Researcher: A lone tyrosine stands out in the helical site on our target, a polymerase beta nucleotidyltransferase domain-containing protein from unclassified Candidatus Latescibacteria.

The target sequence is: MNRSQSQFRKNLLRIQKAFFEEKAAAFDLDMAFLYGSWAGGYPRKDSDIDVALHFSPTHATDEAIFDRLTDISLELSLRTKKEVNAIPIFDDFRKPMLYYNAVVLGLPLYIRDFSGYADLKNYSVFQMEDFSLFGISWQIKAARKHLKELQNV

The starting minibinder is: MSLREILDRLAELRKEIREREKELKELRQDLNQLAIELKNAIDAGEKGADEMKDLIDAMEEALDKMEKVRNELRDIYEEQREAYEEYQRERRRQ

Predicted starting complex, target first:
Amino acid sequence: MNRSQSQFRKNLLRIQKAFFEEKAAAFDLDMAFLYGSWAGGYPRKDSDIDVALHFSPTHATDEAIFDRLTDISLELSLRTKKEVNAIPIFDDFRKPMLYYNAVVLGLPLYIRDFSGYADLKNYSVFQMEDFSLFGISWQIKAARKHLKELQNV
Amino acid sequence: MSLREILDRLAELRKEIREREKELKELRQDLNQLAIELKNAIDAGEKGADEMKDLIDAMEEALDKMEKVRNELRDIYEEQREAYEEYQRERRRQ
Repeated sequence: MNRSQSQFRKNLLRIQKAFFEEKAAAFDLDMAFLYGSWAGGYPRKDSDIDVALHFSPTHATDEAIFDRLTDISLELSLRTKKEVNAIPIFDDFRKPMLYYNAVVLGLPLYIRDFSGYADLKNYSVFQMEDFSLFGISWQIKAARKHLKELQNV
Repeated sequence: MSLREILDRLAELRKEIREREKELKELRQDLNQLAIELKNAIDAGEKGADEMKDLIDAMEEALDKMEKVRNELRDIYEEQREAYEEYQRERRRQ
């Protein structure tokens, strides 16, 4: 990343962090993460901003959560002058690869409670490893069976 | 424990976490590569049998190490959680 691109990225980070610090309470947001190309350091100038949002545990419906995502995407797009893609991090961890990329490999934009962040990171690592290892364990079992058959002559 | 001492502990815990996260990432990369090589050895039939044994052993060793690192990381995250809570309690006292 050249020096001009690095300064542009730093400015985008500053804008996003300021936005979430200002707005987190209004949205019951407890954590926000930048992921995708802007977190990895290889964005094009026209790249979308990808953010993952964790909201406080409440009685909010899924519909209310998606309304908040829409509002956040629109307001942050106005401030950054870029298209913003906002996704929720649900506690059932239905998208473990995506959540790992945001929480573990991404950049924290806002953290209300660092003990909660430690819990979310640990859970993200655990869920991703379970997801990625499922097929490998079956492959090992099948290969051992196959190897045993080859050796029983 | 003073606020300074708690902050120093938090910095050490962040370092320990980064080290384990890096180790898990490297082990996962190794497992993915070993899985590709295992598929090739299986496709070779009897000629691949010795390599299959070595690859299976290497993959099981990596999985065992990953489980150990996961358990360490869980413990370190619990320590980090506790340190943040202690920091907040000490902040309120001062």

Modeller: Every structure here, like every gain, loss or tie, is a computational estimate rather than a measurement. Each step mutates the incumbent, the best binder so far.

Researcher: What comes of L to F at position 38 in helix 1, with E to S at 60 in helix 2?

Modeller: The pair is computed to be unfavorable. L38 lies against target Q139 and A143, while E60 touches target I140 and forms a salt bridge with R144. Serine cannot supply that charge, but the mutant cannot be placed reliably, so the cause is uncertain.

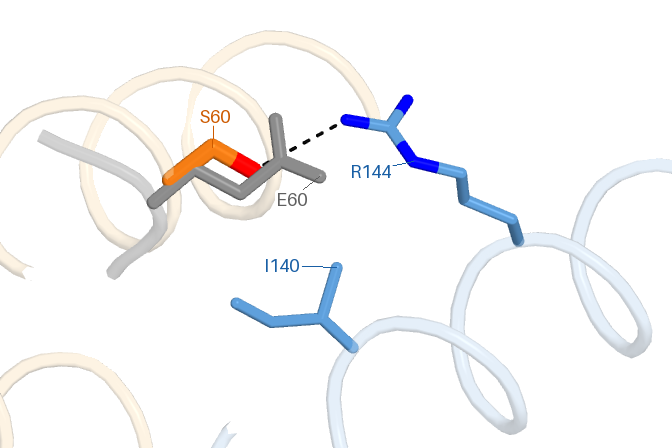
E to S at position 60 near target I140 and R144, with the old side chain gray, the new orange and target residues blue. In every panel, a dashed line is a polar contact in that particular model; a bond that most other predictions lack is treated as absent in the text.

Researcher: And M to A at position 59, in helix 2?

Modeller: Predicted affinity increases, giving a new incumbent. Both side chains reach target I140, and contacts appear elsewhere with target V104 and M128. A smaller residue may let the helices settle better.

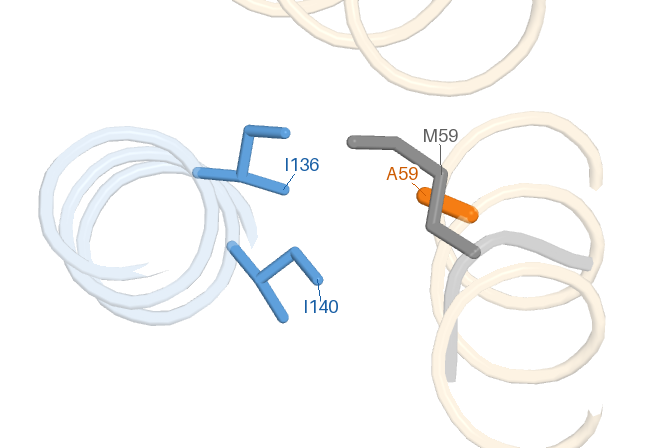
M to A at position 59, beside target I136 and I140.

Researcher: E to H at position 67, further along that helix?

Modeller: That is computed to be favorable and is kept. The glutamate has no steady partner, whereas histidine hydrogen-bonds to target E129 and rests against L133. Removing a negative charge near E129 may also help.

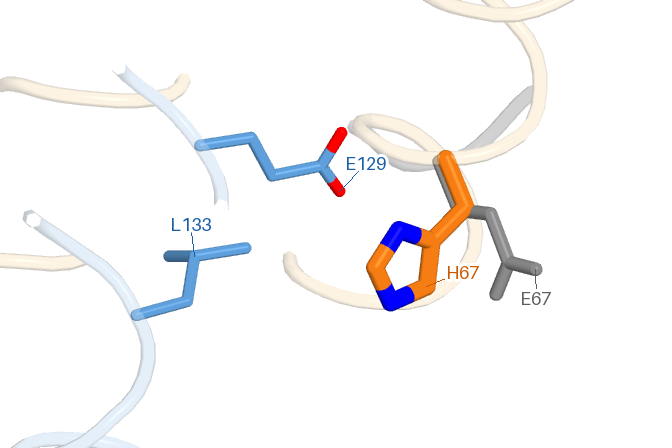
E to H at position 67, with target E129 and L133.

Researcher: What about L to M at position 31, D to S at 57 and R to M at 74?

Modeller: Predicted affinity decreases, so the incumbent stays. M31 in helix 1 adds contact with target L133, and M74 in helix 2 with V125, but S57 loses a salt bridge to target R144. That loss may outweigh the added packing, though no mutation is isolated.

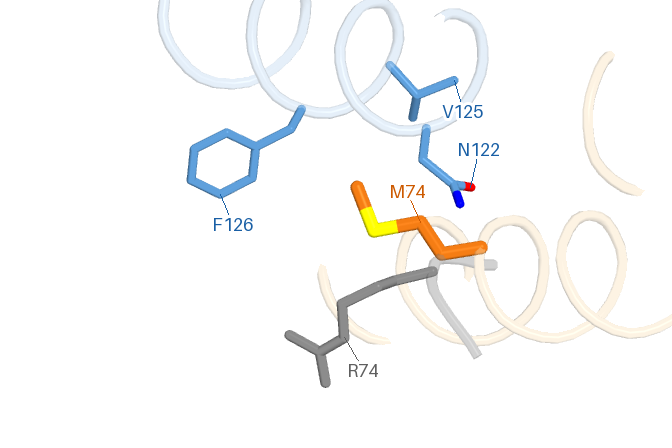
R to M at position 74, with target N122, V125 and F126.

Researcher: In helix 1, R to E at position 28, A to S at 35 and K to N at 39?

Modeller: Together they are computed to be favorable, and all carry forward. E28 keeps a hydrogen bond to target Y100. S35 and N39 turn glancing contacts with target Q139 into hydrogen bonds, suggesting that short polar groups suit its amide.

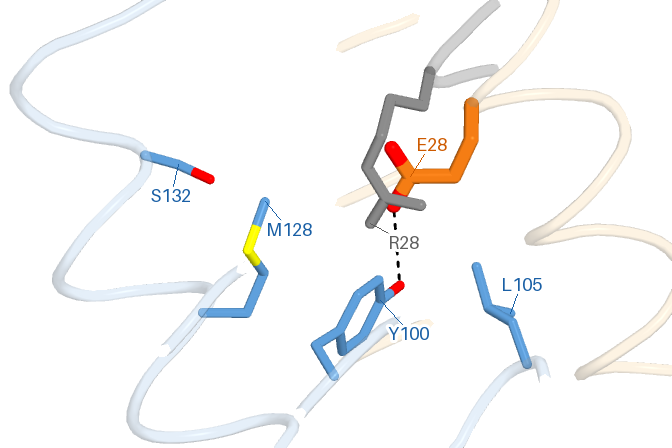
R to E at position 28, among target Y100, L105, M128 and S132.

Researcher: Y to H at position 84, late in helix 2?

Modeller: Predicted affinity decreases, and tyrosine stays. The smaller ring keeps target F114 but loses S115, and binder E21 loses its salt bridge to target K121. Either loss could matter.

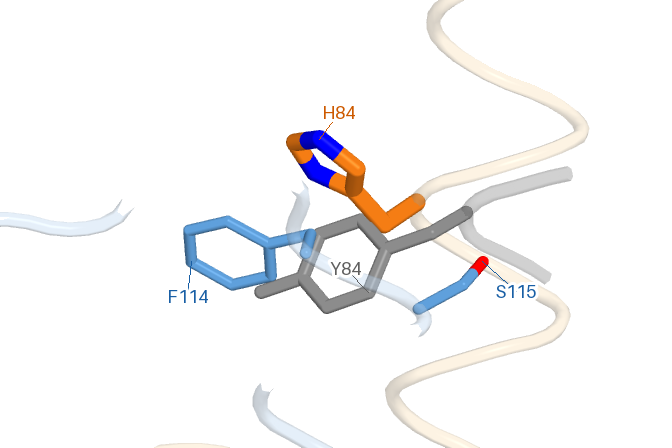
Y to H at position 84, beside target F114 and S115.

Researcher: L to F at position 10, N to Q at 32 and R to A at 74?

Modeller: This set is computed to be strongly unfavorable and is dropped. Positions 10 and 32 in helix 1 have no steady target contact either way. R74 hydrogen-bonds to target N122 and lies across V125 and F126, while alanine only grazes N122, making it the likeliest culprit.

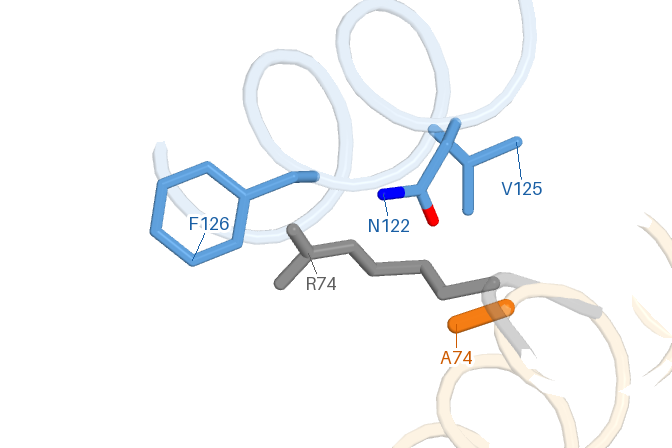
R to A at position 74, facing target N122, V125 and F126.

Researcher: What of R to K at position 74, with E to Y at 78, one turn along?

Modeller: Predicted affinity is about unchanged, so the incumbent stands. Lysine retains target V125, F126 and a backbone hydrogen bond with N122, perhaps preserving most of arginine's role. Y78 removes a like charge near target D119 but only brushes N122.

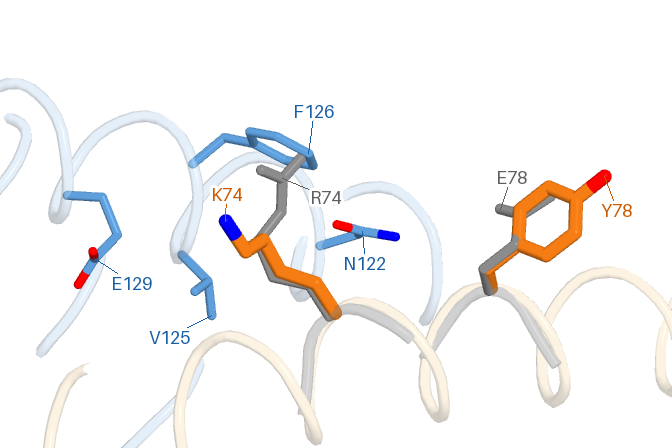
R to K at position 74 and E to Y at 78, with target N122, V125, F126 and E129.

Researcher: E to L at position 21 in helix 1, and K to L at 47 in the loop?

Modeller: Predicted affinity decreases, and neither is kept. Position 21 trades its salt bridge with target K121 for nonpolar contact with V104, plausibly a poor exchange. Position 47 loses only a faint contact with target L150.

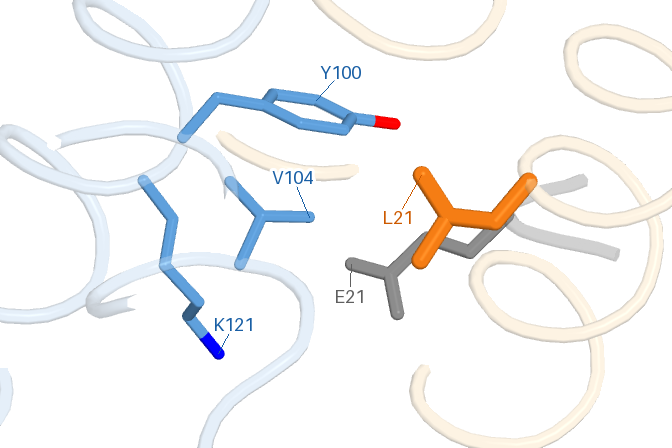
E to L at position 21, near target Y100, V104 and K121.

Researcher: Q to L at position 80, in helix 2?

Modeller: Leucine is computed to be favorable and joins the incumbent. Both residues meet target A118, whose methyl group probably prefers a nonpolar neighbor. Binder E21 also gains contact with target V104.

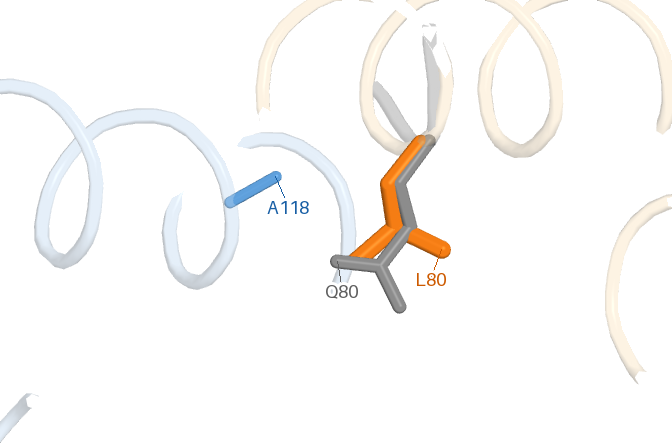
Q to L at position 80, beside target A118.

Researcher: N to Q at position 32, L to G at 63 and Y to H at 84?

Modeller: Predicted affinity increases, and all three are kept. Q32 has no steady partner, H84 retains target F114, and G63 in helix 2 gives up target I136. The binder shifts, and its R18 hydrogen-bonds to the backbone of target V104 and L105, while E28 leaves target Y100. Lost bulk at 63 may permit this, but credit belongs to the set, especially as H84 alone is computed to be unfavorable earlier.

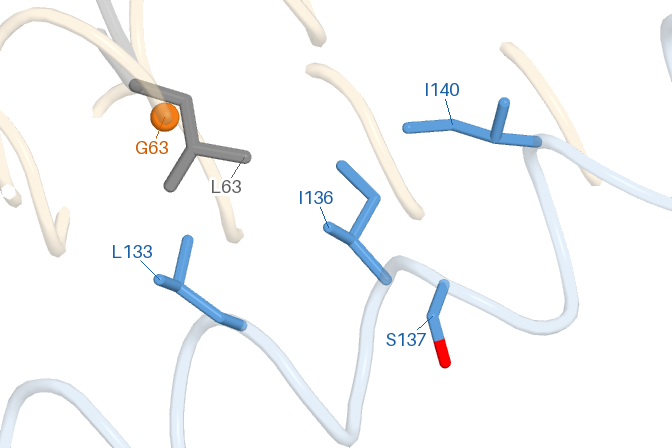
L to G at position 63, with target L133, I136, S137 and I140.

Researcher: A to M at position 59?

Modeller: Predicted affinity decreases sharply, so alanine remains. Methionine still touches target I140, but the binder moves and R18 loses its hydrogen bonds to the target backbone. Both comparisons at this position suggest limited room.

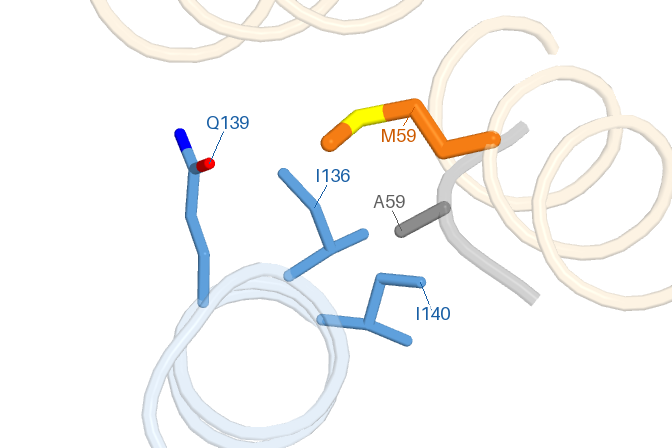
A to M at position 59, near target I136, Q139 and I140.

Researcher: In helix 2, N to D at position 71 and R to K at 81?

Modeller: The pair is computed to be favorable and carries forward. K81 keeps the salt bridge to target D119 but loses hydrogen bonds to S115, and D71 merely skims target F126. Binder N39 regains its hydrogen bond to target Q139, though the contacts do not clearly explain the gain.

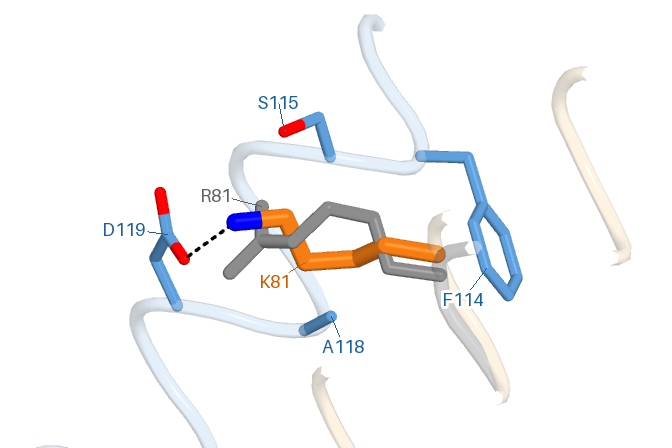
R to K at position 81, with target F114, S115, A118 and D119.

Researcher: I to W at position 17, E to D at 28 and G to M at 48?

Modeller: A large decrease in predicted affinity rules these out. In the incumbent, E28 meets target M97 and M128, while I17 in helix 1 and G48 in the loop graze target K121 and L150, respectively. Added bulk or aspartate's shorter reach could be responsible, but the mutant has no dependable placement to judge from.

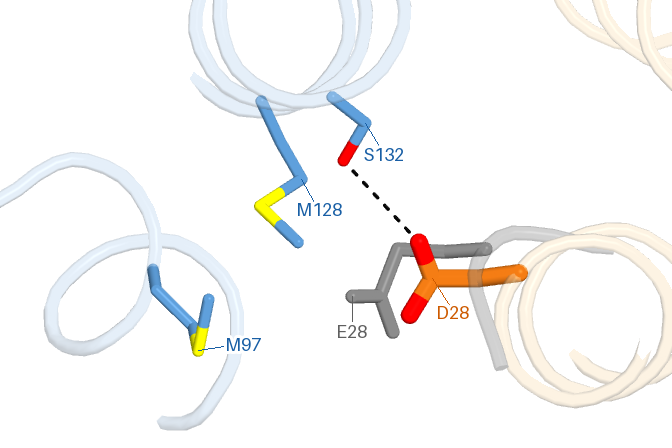
E to D at position 28, near target M97, M128 and S132.

Researcher: I to Q at position 42, late in helix 1?

Modeller: It is computed to be roughly neutral, and isoleucine stays. Contact moves from target A142 and A143 to H146, apparently an even trade.

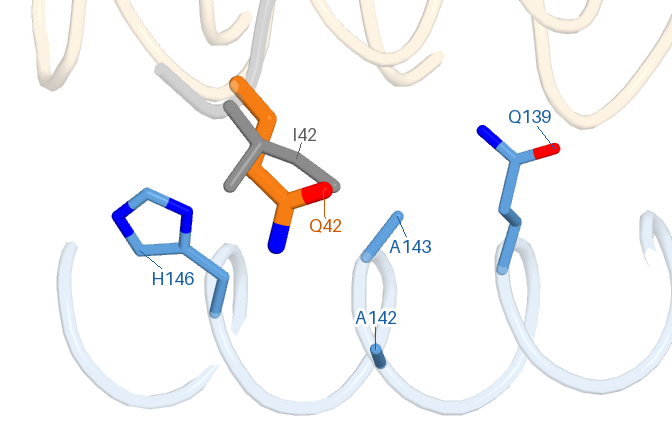
I to Q at position 42, with target Q139, A142, A143 and H146.

Researcher: Which design is best overall?

Modeller: The incumbent that gains D71 and K81, with a confidently modelled interface and predicted affinity far above the start.

Its sequence is: MSLREILDRLAELRKEIREREKELKELEQDLQQLSIELNNAIDAGEKGADEMKDLIDAAEEAGDKMHKVRDELRDIYEELKEAHEEYQRERRRQ

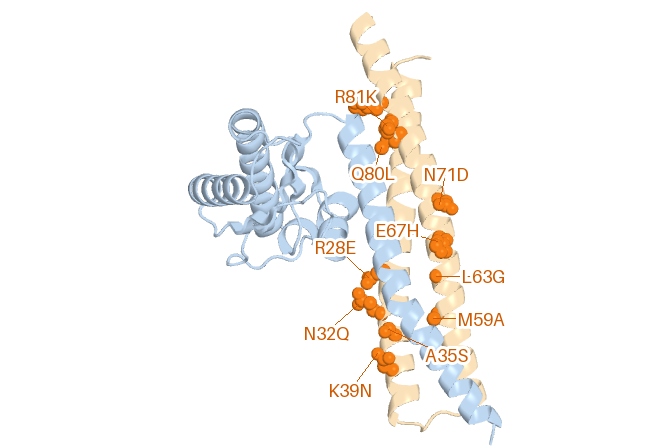
The final complex, with the target pale blue, the binder pale orange and side chains that differ from the start as orange spheres.

Researcher: What does this target want from a binder?

Modeller: Along helix 1, the predictions favor polar partners: R18 for the backbone of target V104 and L105, E21 for target K121, and S35 and N39 for target Q139. Binder L24 and K25 cover the site's tyrosine, Y100.

Along helix 2, they favor a small residue at 59 against target I140, histidine at 67 by target E129 and L133, and leucine at 80 near target F114 and A118. Combined mutations suggest, less firmly, little bulk at 63, acidic residues near target R144, a long basic side chain at 74 across target N122 and F126, and a positive charge at 81 for target D119. The predictions argue against methionine at 59, cutting 74 down to alanine, and giving up salt bridges for extra nonpolar contact.